# Reshaping a nanobody against SdhE

The target is the FAD assembly factor SdhE from *Shewanella oneidensis*.

Target sequence: MELMNIARVRWACRRGMLELDVLFQPFVDNVYQDLSDEDKVLFIRLLECEDPELFAWFMGHEVCPDPELARMVVQVRGRAAP

Starting nanobody, numbered sequentially along the chain: EVQLVESGGGLVQPGGSLTLSCAASGFTLSIYRTAWYRQAPGKKRELVAGINTAGVTYYMDSVKGRFTISRDNAKNSVYLQMNSLRAEDTAVYYCAANKSPVGEPDYWGQGTLVTVSS

Predicted starting complex, target first:
């Protein structure tokens, strides 16, 4: 299990692209800690992706080719700020 | 050979200021996410501040408004300006660099001691 502590996860969520930050920040604050260890690892894997890829997936411009990451994209998008 | 070297630590009175420096050699720091961590005796190491490759900064709540992280690409260095220092800021401060936003840092410095004491 390669889980980072919550402060490191929060730091990883600070991308500097508003569209990503408004999705990641509420998710890490409100949802992440309640995820299973498997889903926490999956979210951390999602954070490894580059900002242009993440942007394209979250905005619906492209479909993530990895089925597990695609599921995580859906979960994170469901926590998006208004 | 890859190294991160911190400097600028010392003894300072509460309310004082220090500037910590982190110089990288053997690699280009500007393509890494760089962060300052600190560890007080008997405590876990904690993330203090970070700066990513785009220049976006992060600060722990207790240092917001007092500490400023910055990067000088020409000097291959990252700095932590610490103002309004408090006794609870006493710790060994470490510079660390990650290429990925996740996982353990790829490189750590050896640390520089900051003591805030009257």
């Amino acid at each position: 299990m390669e889980l980072m502590n919550i402060a490191r996860v929060r730091w990883a969520c600070r991308r500097g692209m508003l569209e990503l930050d408004v999705l990641f920040q509420p998710f890490v604050d409100n949802v992440y800690q309640d995820l299973s260890d498997e889903d926490k690892v999956l979210f951390i894997r999602l954070l490894e992706c580059e900002d242009p890829e993440l942007f394209a997936w979250f905005m619906g411009h492209e479909v993530c080719p990895d089925p597990e990451l695609a599921r995580m994209v859906v979960q994170v998008r469901g926590r998006a700020a208004p | 050979e890859v190294q991160l070297v911190e400097s600028g630590g010392g003894l300072v009175q509460p309310g004082g200021s220090l500037t910590l420096s982190c110089a990288a050699s053997g690699f280009t720091l500007s393509i890494y996410r760089t962060a300052w961590y600190r560890q007080a005796p008997g405590k876990k190491r904690e993330l203090v501040a970070g700066i990513n490759t785009a220049g976006v900064t992060y600060y722990m709540d207790s240092v917001k408004g007092r500490f400023t992280i910055s990067r000088d690409n020409a000097k291959n260095s990252v700095y932590l300006q610490m103002n309004s220092l408090r006794a609870e800021d006493t710790a060994v401060y470490y510079c660390a660099a990650n290429k990925s936003p996740v996982g353990e840092p790829d490189y750590w410095g050896q640390g520089t001691l900051v003591t805030v004491s009257s």

All structures and binding changes here are computed predictions, unconfirmed by measurement.

## The CDR2 and CDR3 loops

The first mutant combines V56→I in the nanobody's CDR2 with V102→W in CDR3. V56 rests against target R14, while V102 sits among target M4, I44, L47 and E48. The predicted outcome is a less stable complex, so the starting design remains the incumbent, the best design so far. The mutant has no reliable docked structure. Tryptophan may be too bulky for this largely hydrophobic patch, though either mutation could be responsible.

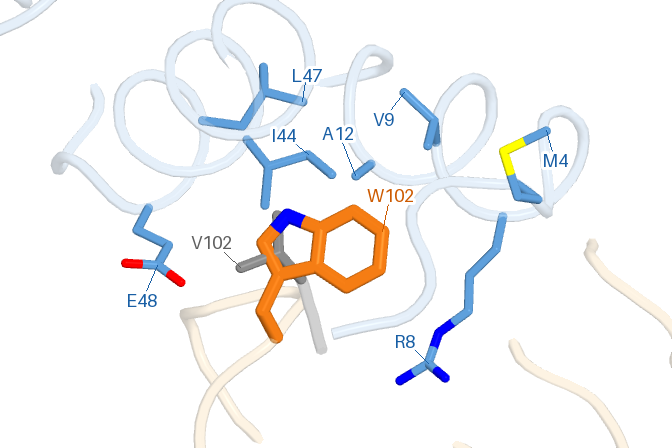
V102→W near target M4, I44, L47 and E48, with the old side chain gray, the new one orange and target residues blue. Only one of the repeated predictions is pictured each time, with dashes for its possible hydrogen bonds; the text counts only contacts that most of the models share.

Y58→V replaces a CDR2 tyrosine that lies against target W11. It is instructive because it impairs predicted binding, and Y58 stays. No dependable binding geometry emerges. A short, branched valine probably cannot replace the broad surface that an aromatic ring offers tryptophan.

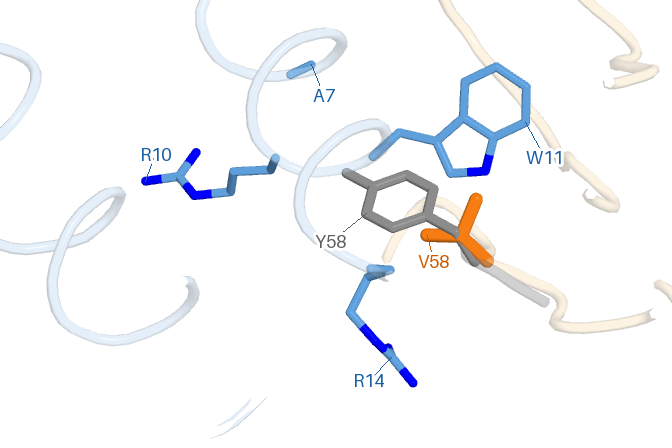
Y58→V beside target A7, R10, W11 and R14.

Next come T57→I, N98→T and V102→T together. T57 in CDR2 grazes target R14, N98 in CDR3 has no lasting contact, and V102 occupies the patch around target I44 and L47. This mutant is expected to bind worse and is dropped. Its placement on SdhE is uncertain. Threonine resembles valine in shape, but burying its hydroxyl could be costly; the other mutations may also contribute.

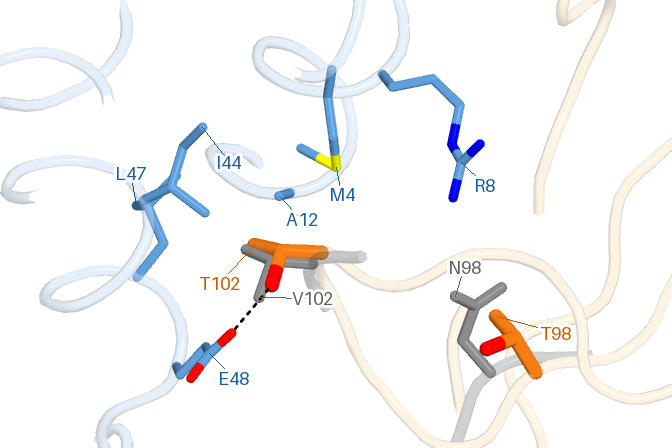
V102→T and N98→T, with target M4, I44, L47 and E48.

T53→S and A54→G alter CDR2 residues with no steady partner, while the accompanying G103→L alters a CDR3 residue whose backbone hydrogen-bonds to target R8. When this mutant is modeled, the complex is about as stable as before, and the incumbent stays. L103 keeps the backbone bond and V102 adds one to target R8, but binder N52 loses its bond to the backbone of target R14. The gain and loss may offset each other.

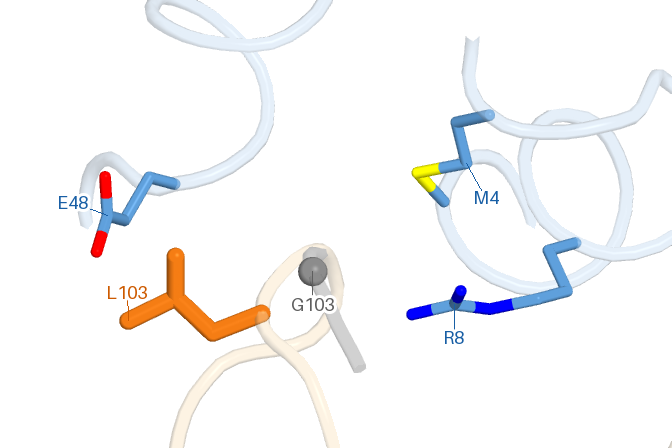
G103→L near target M4, R8 and E48.

V102→L, on its own, lengthens the side chain that meets target M4, I44, L47 and E48. It leaves the nanobody a weaker predicted binder and is discarded. The model settles on no convincing arrangement. Since leucine is also hydrophobic, this site seems to select for size and shape as well.

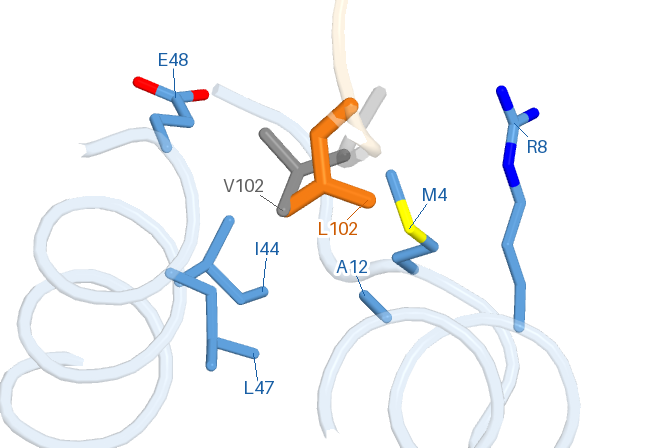
V102→L among target M4, I44, L47 and E48.

## Around target W11 and R14

R33→Q changes a CDR1 residue that leans on target W11. In predicted binding, the mutant performs on par with the incumbent, and R33 is retained. Q33 still meets the tryptophan, but the nanobody shifts. Binder K44 gains a salt bridge to target E2, and V56 gains packing and a backbone hydrogen bond with target W11. Meanwhile, binder L47 leaves that tryptophan and G103 loses its bond to target R8, apparently an even trade.

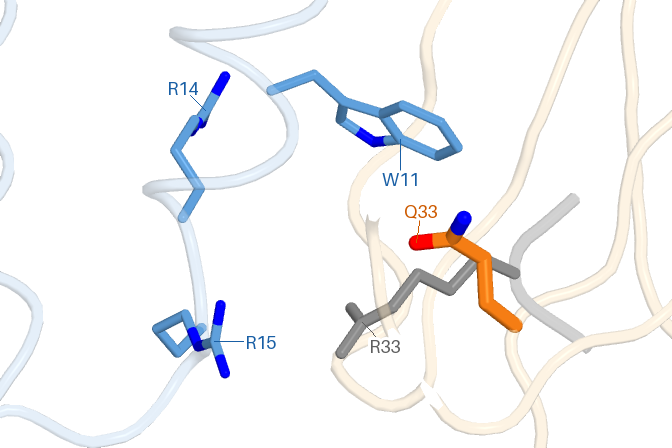
R33→Q beside target W11, R14 and R15.

T34→M and V56→A change a CDR1 residue that skims target W11 and the CDR2 residue resting on target R14. The computed outcome is a more stable complex, making this mutant the incumbent. M34 still only skims the tryptophan and A56 still meets the arginine, so the contacts do not explain the gain. Alanine might fit more comfortably, or methionine might support the nanobody's fold, but neither is tested alone.

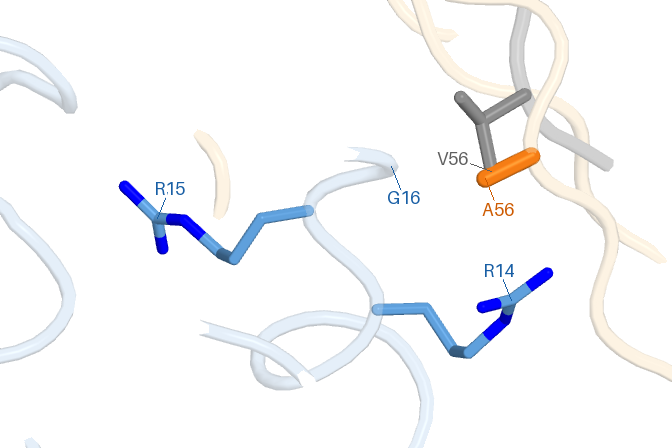
V56→A next to target R14, R15 and G16.

T57→Y enlarges a CDR2 residue that, in this incumbent, hydrogen-bonds through its backbone to target R14. It is informative because predicted binding hardly moves, and T57 stays. Y57 makes the same bond, probably because a main-chain contact depends little on the side chain attached.

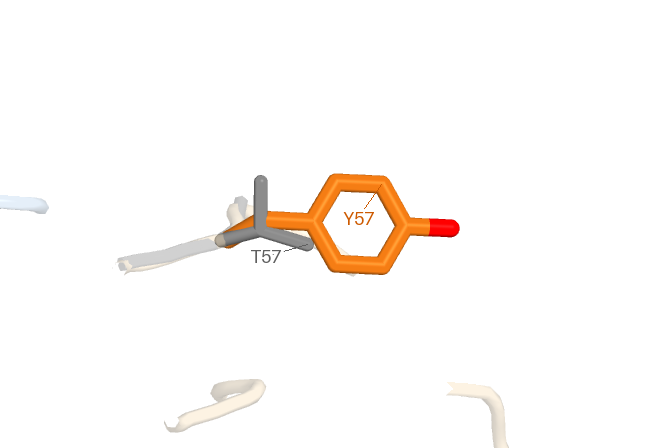
T57→Y, with no target residue close enough to be drawn.

## The patch around target I44 and L47

M34→S comes paired with V102→R. M34 lightly touches target W11, and V102 nestles against target M4, I44, L47 and E48. This mutant is predicted to bind far worse and is set aside. No trustworthy bound structure is found. Arginine could in principle pair with target E48, but its length and charge probably suit the neighboring hydrophobic residues poorly. Losing M34 may add to the cost.

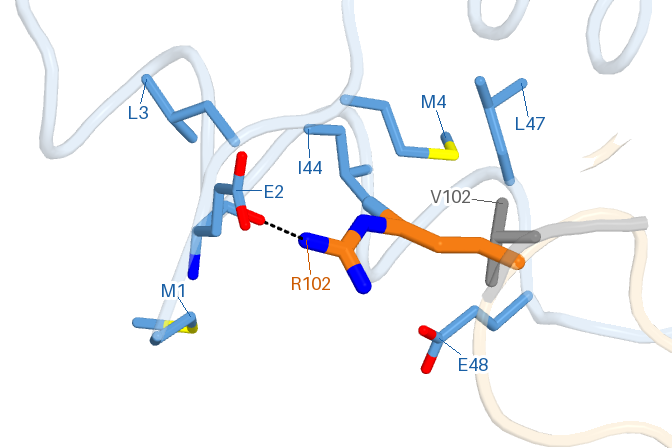
V102→R with target M1, E2, L3, M4, I44, L47 and E48.

Another mutant joins N52→A with V102→L. N52 in CDR2 hydrogen-bonds to the backbone of target R14 and R15, while V102 fills its usual patch. When the pair is modeled, the complex is destabilized, so neither mutation is kept. L102 holds the valine's partners and reaches target A12, but A52 only brushes the target. Binder R33 gains hydrogen bonds to the backbone of target W11 and R14, and A54 meets target G16, while binder A35 and L47 lose their packing on target W11 and R8, respectively. The lost asparagine bonds may matter, though leucine was already unfavorable alone.

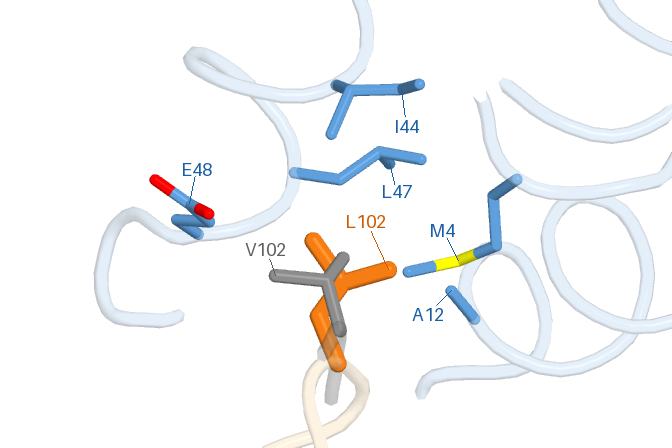
V102→L against target M4, A12, I44, L47 and E48.

## Charged target residues and nearby loops

A54→K, N98→S and G103→A arrive together. A54 grazes target R15, N98 now grazes target W11, and the G103 backbone bonds to target R8. The combination leaves the nanobody a stronger predicted binder and becomes the incumbent. K54 forms a salt bridge with target D51, while S98 has no lasting contact. A103 preserves the backbone bond to target R8, and V102 adds its own. The new charge pair is a plausible cause, and alanine may also stiffen CDR3, but their contributions cannot be separated.

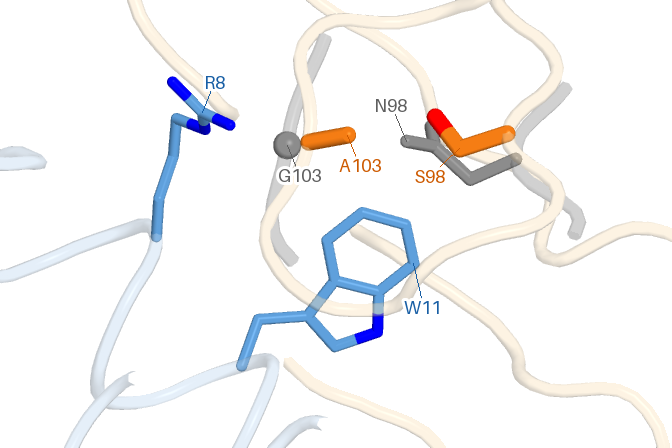
G103→A and N98→S, with target R8 and W11.

M34→S is now combined with A103→F. M34 makes glancing contact with target W11, and A103 holds target R8 through its backbone. In predicted binding, this mutant performs worse than the incumbent and is dropped. S34 still skims the tryptophan, and F103 keeps the bond while adding contact with target E48, but binder Y58 loses its packing on target R10. A large ring beside an acidic residue may be a poor match, or serine may support CDR1 less well.

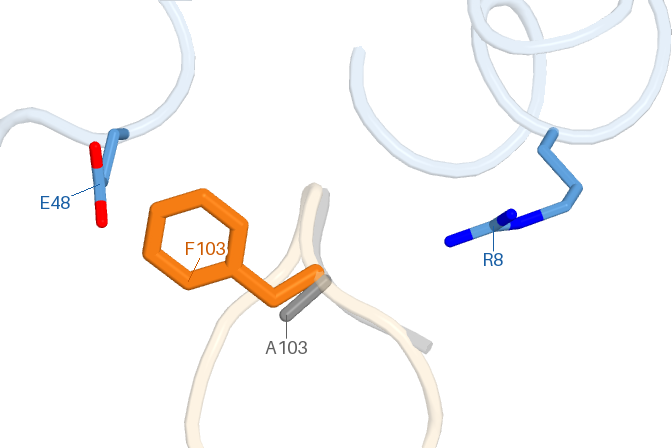
A103→F near target R8 and E48.

T57→D puts a negative charge on the residue whose backbone bonds to target R14. The predicted outcome is essentially unchanged stability, so T57 remains. D57 keeps that bond and adds a salt bridge to the same arginine, while binder Y58 picks up target A7. The cost of stripping water from the charges may cancel their attraction.

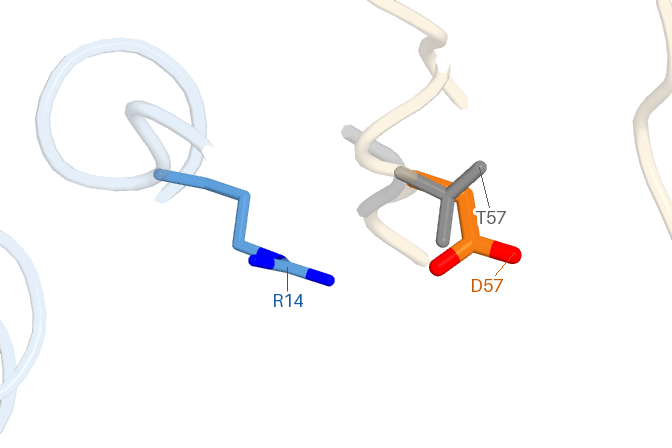
T57→D beside target R14.

T53→P changes a CDR2 residue with no steady target contact. It is worth a look because it improves predicted binding, and the mutant becomes the incumbent. P53 has no steady partner either, and binder A56 loses its packing on target R14, so contacts do not account for the result. Proline restricts the backbone and may hold the neighboring N52 and K54 in a shape suited to binding.

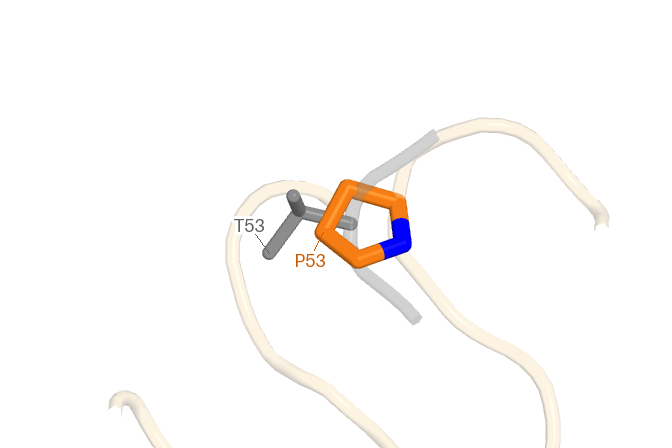
T53→P, with no target residue near enough to be shown.

## The whole interface

The best design carries T34→M, T53→P, A54→K, V56→A, N98→S and G103→A. It is predicted to bind far better than the starting nanobody, with moderate confidence in the modeled interface.

Final sequence: EVQLVESGGGLVQPGGSLTLSCAASGFTLSIYRMAWYRQAPGKKRELVAGINPKGATYYMDSVKGRFTISRDNAKNSVYLQMNSLRAEDTAVYYCAASKSPVAEPDYWGQGTLVTVSS

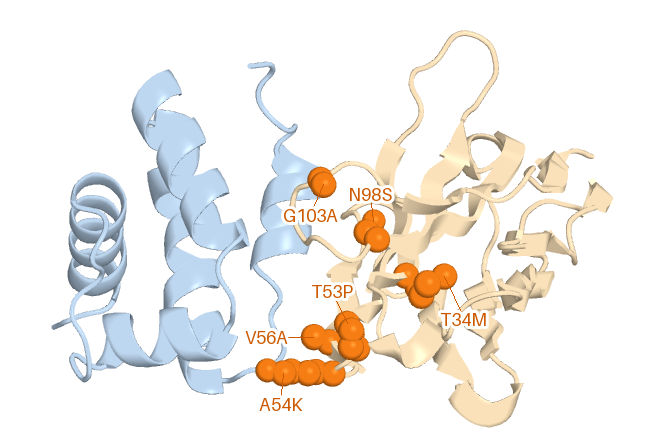
The final complex, with the target pale blue, the nanobody pale orange and side chains that differ from the start as orange spheres.

## What SdhE wants from a binder

The predictions favor a compact hydrophobic residue, valine, at binder position 102, against target M4, I44, L47 and E48. Every mutant with a larger, polar or charged residue there fares worse, although only leucine is tested alone. Nearby, binder P101 covers target A12, while target R8 is held by the backbones of V102 and A103 and a salt bridge from E104. A small side chain at 103 looks safest.

Target W11 is surrounded by binder R33, L47, N52 and Y58. The models favor keeping the aromatic ring at 58, whereas position 33 tolerates glutamine with a shift in docking.

In CDR2, the favored design has asparagine at 52 bonding to the backbone of target R14 and R15, proline at 53, a positive lysine at 54 facing target D51, and a small alanine at 56. Position 57 contacts target R14 through its backbone and gains nothing evident from tyrosine or aspartate.

The predictions argue against replacing binder V102 or trimming Y58 to valine and, less certainly, against alanine at 52, serine at 34 or phenylalanine at 103. They also caution against judging a mutation by added contacts alone, since a new salt bridge can be neutral while a residue with no steady contact can improve predicted binding.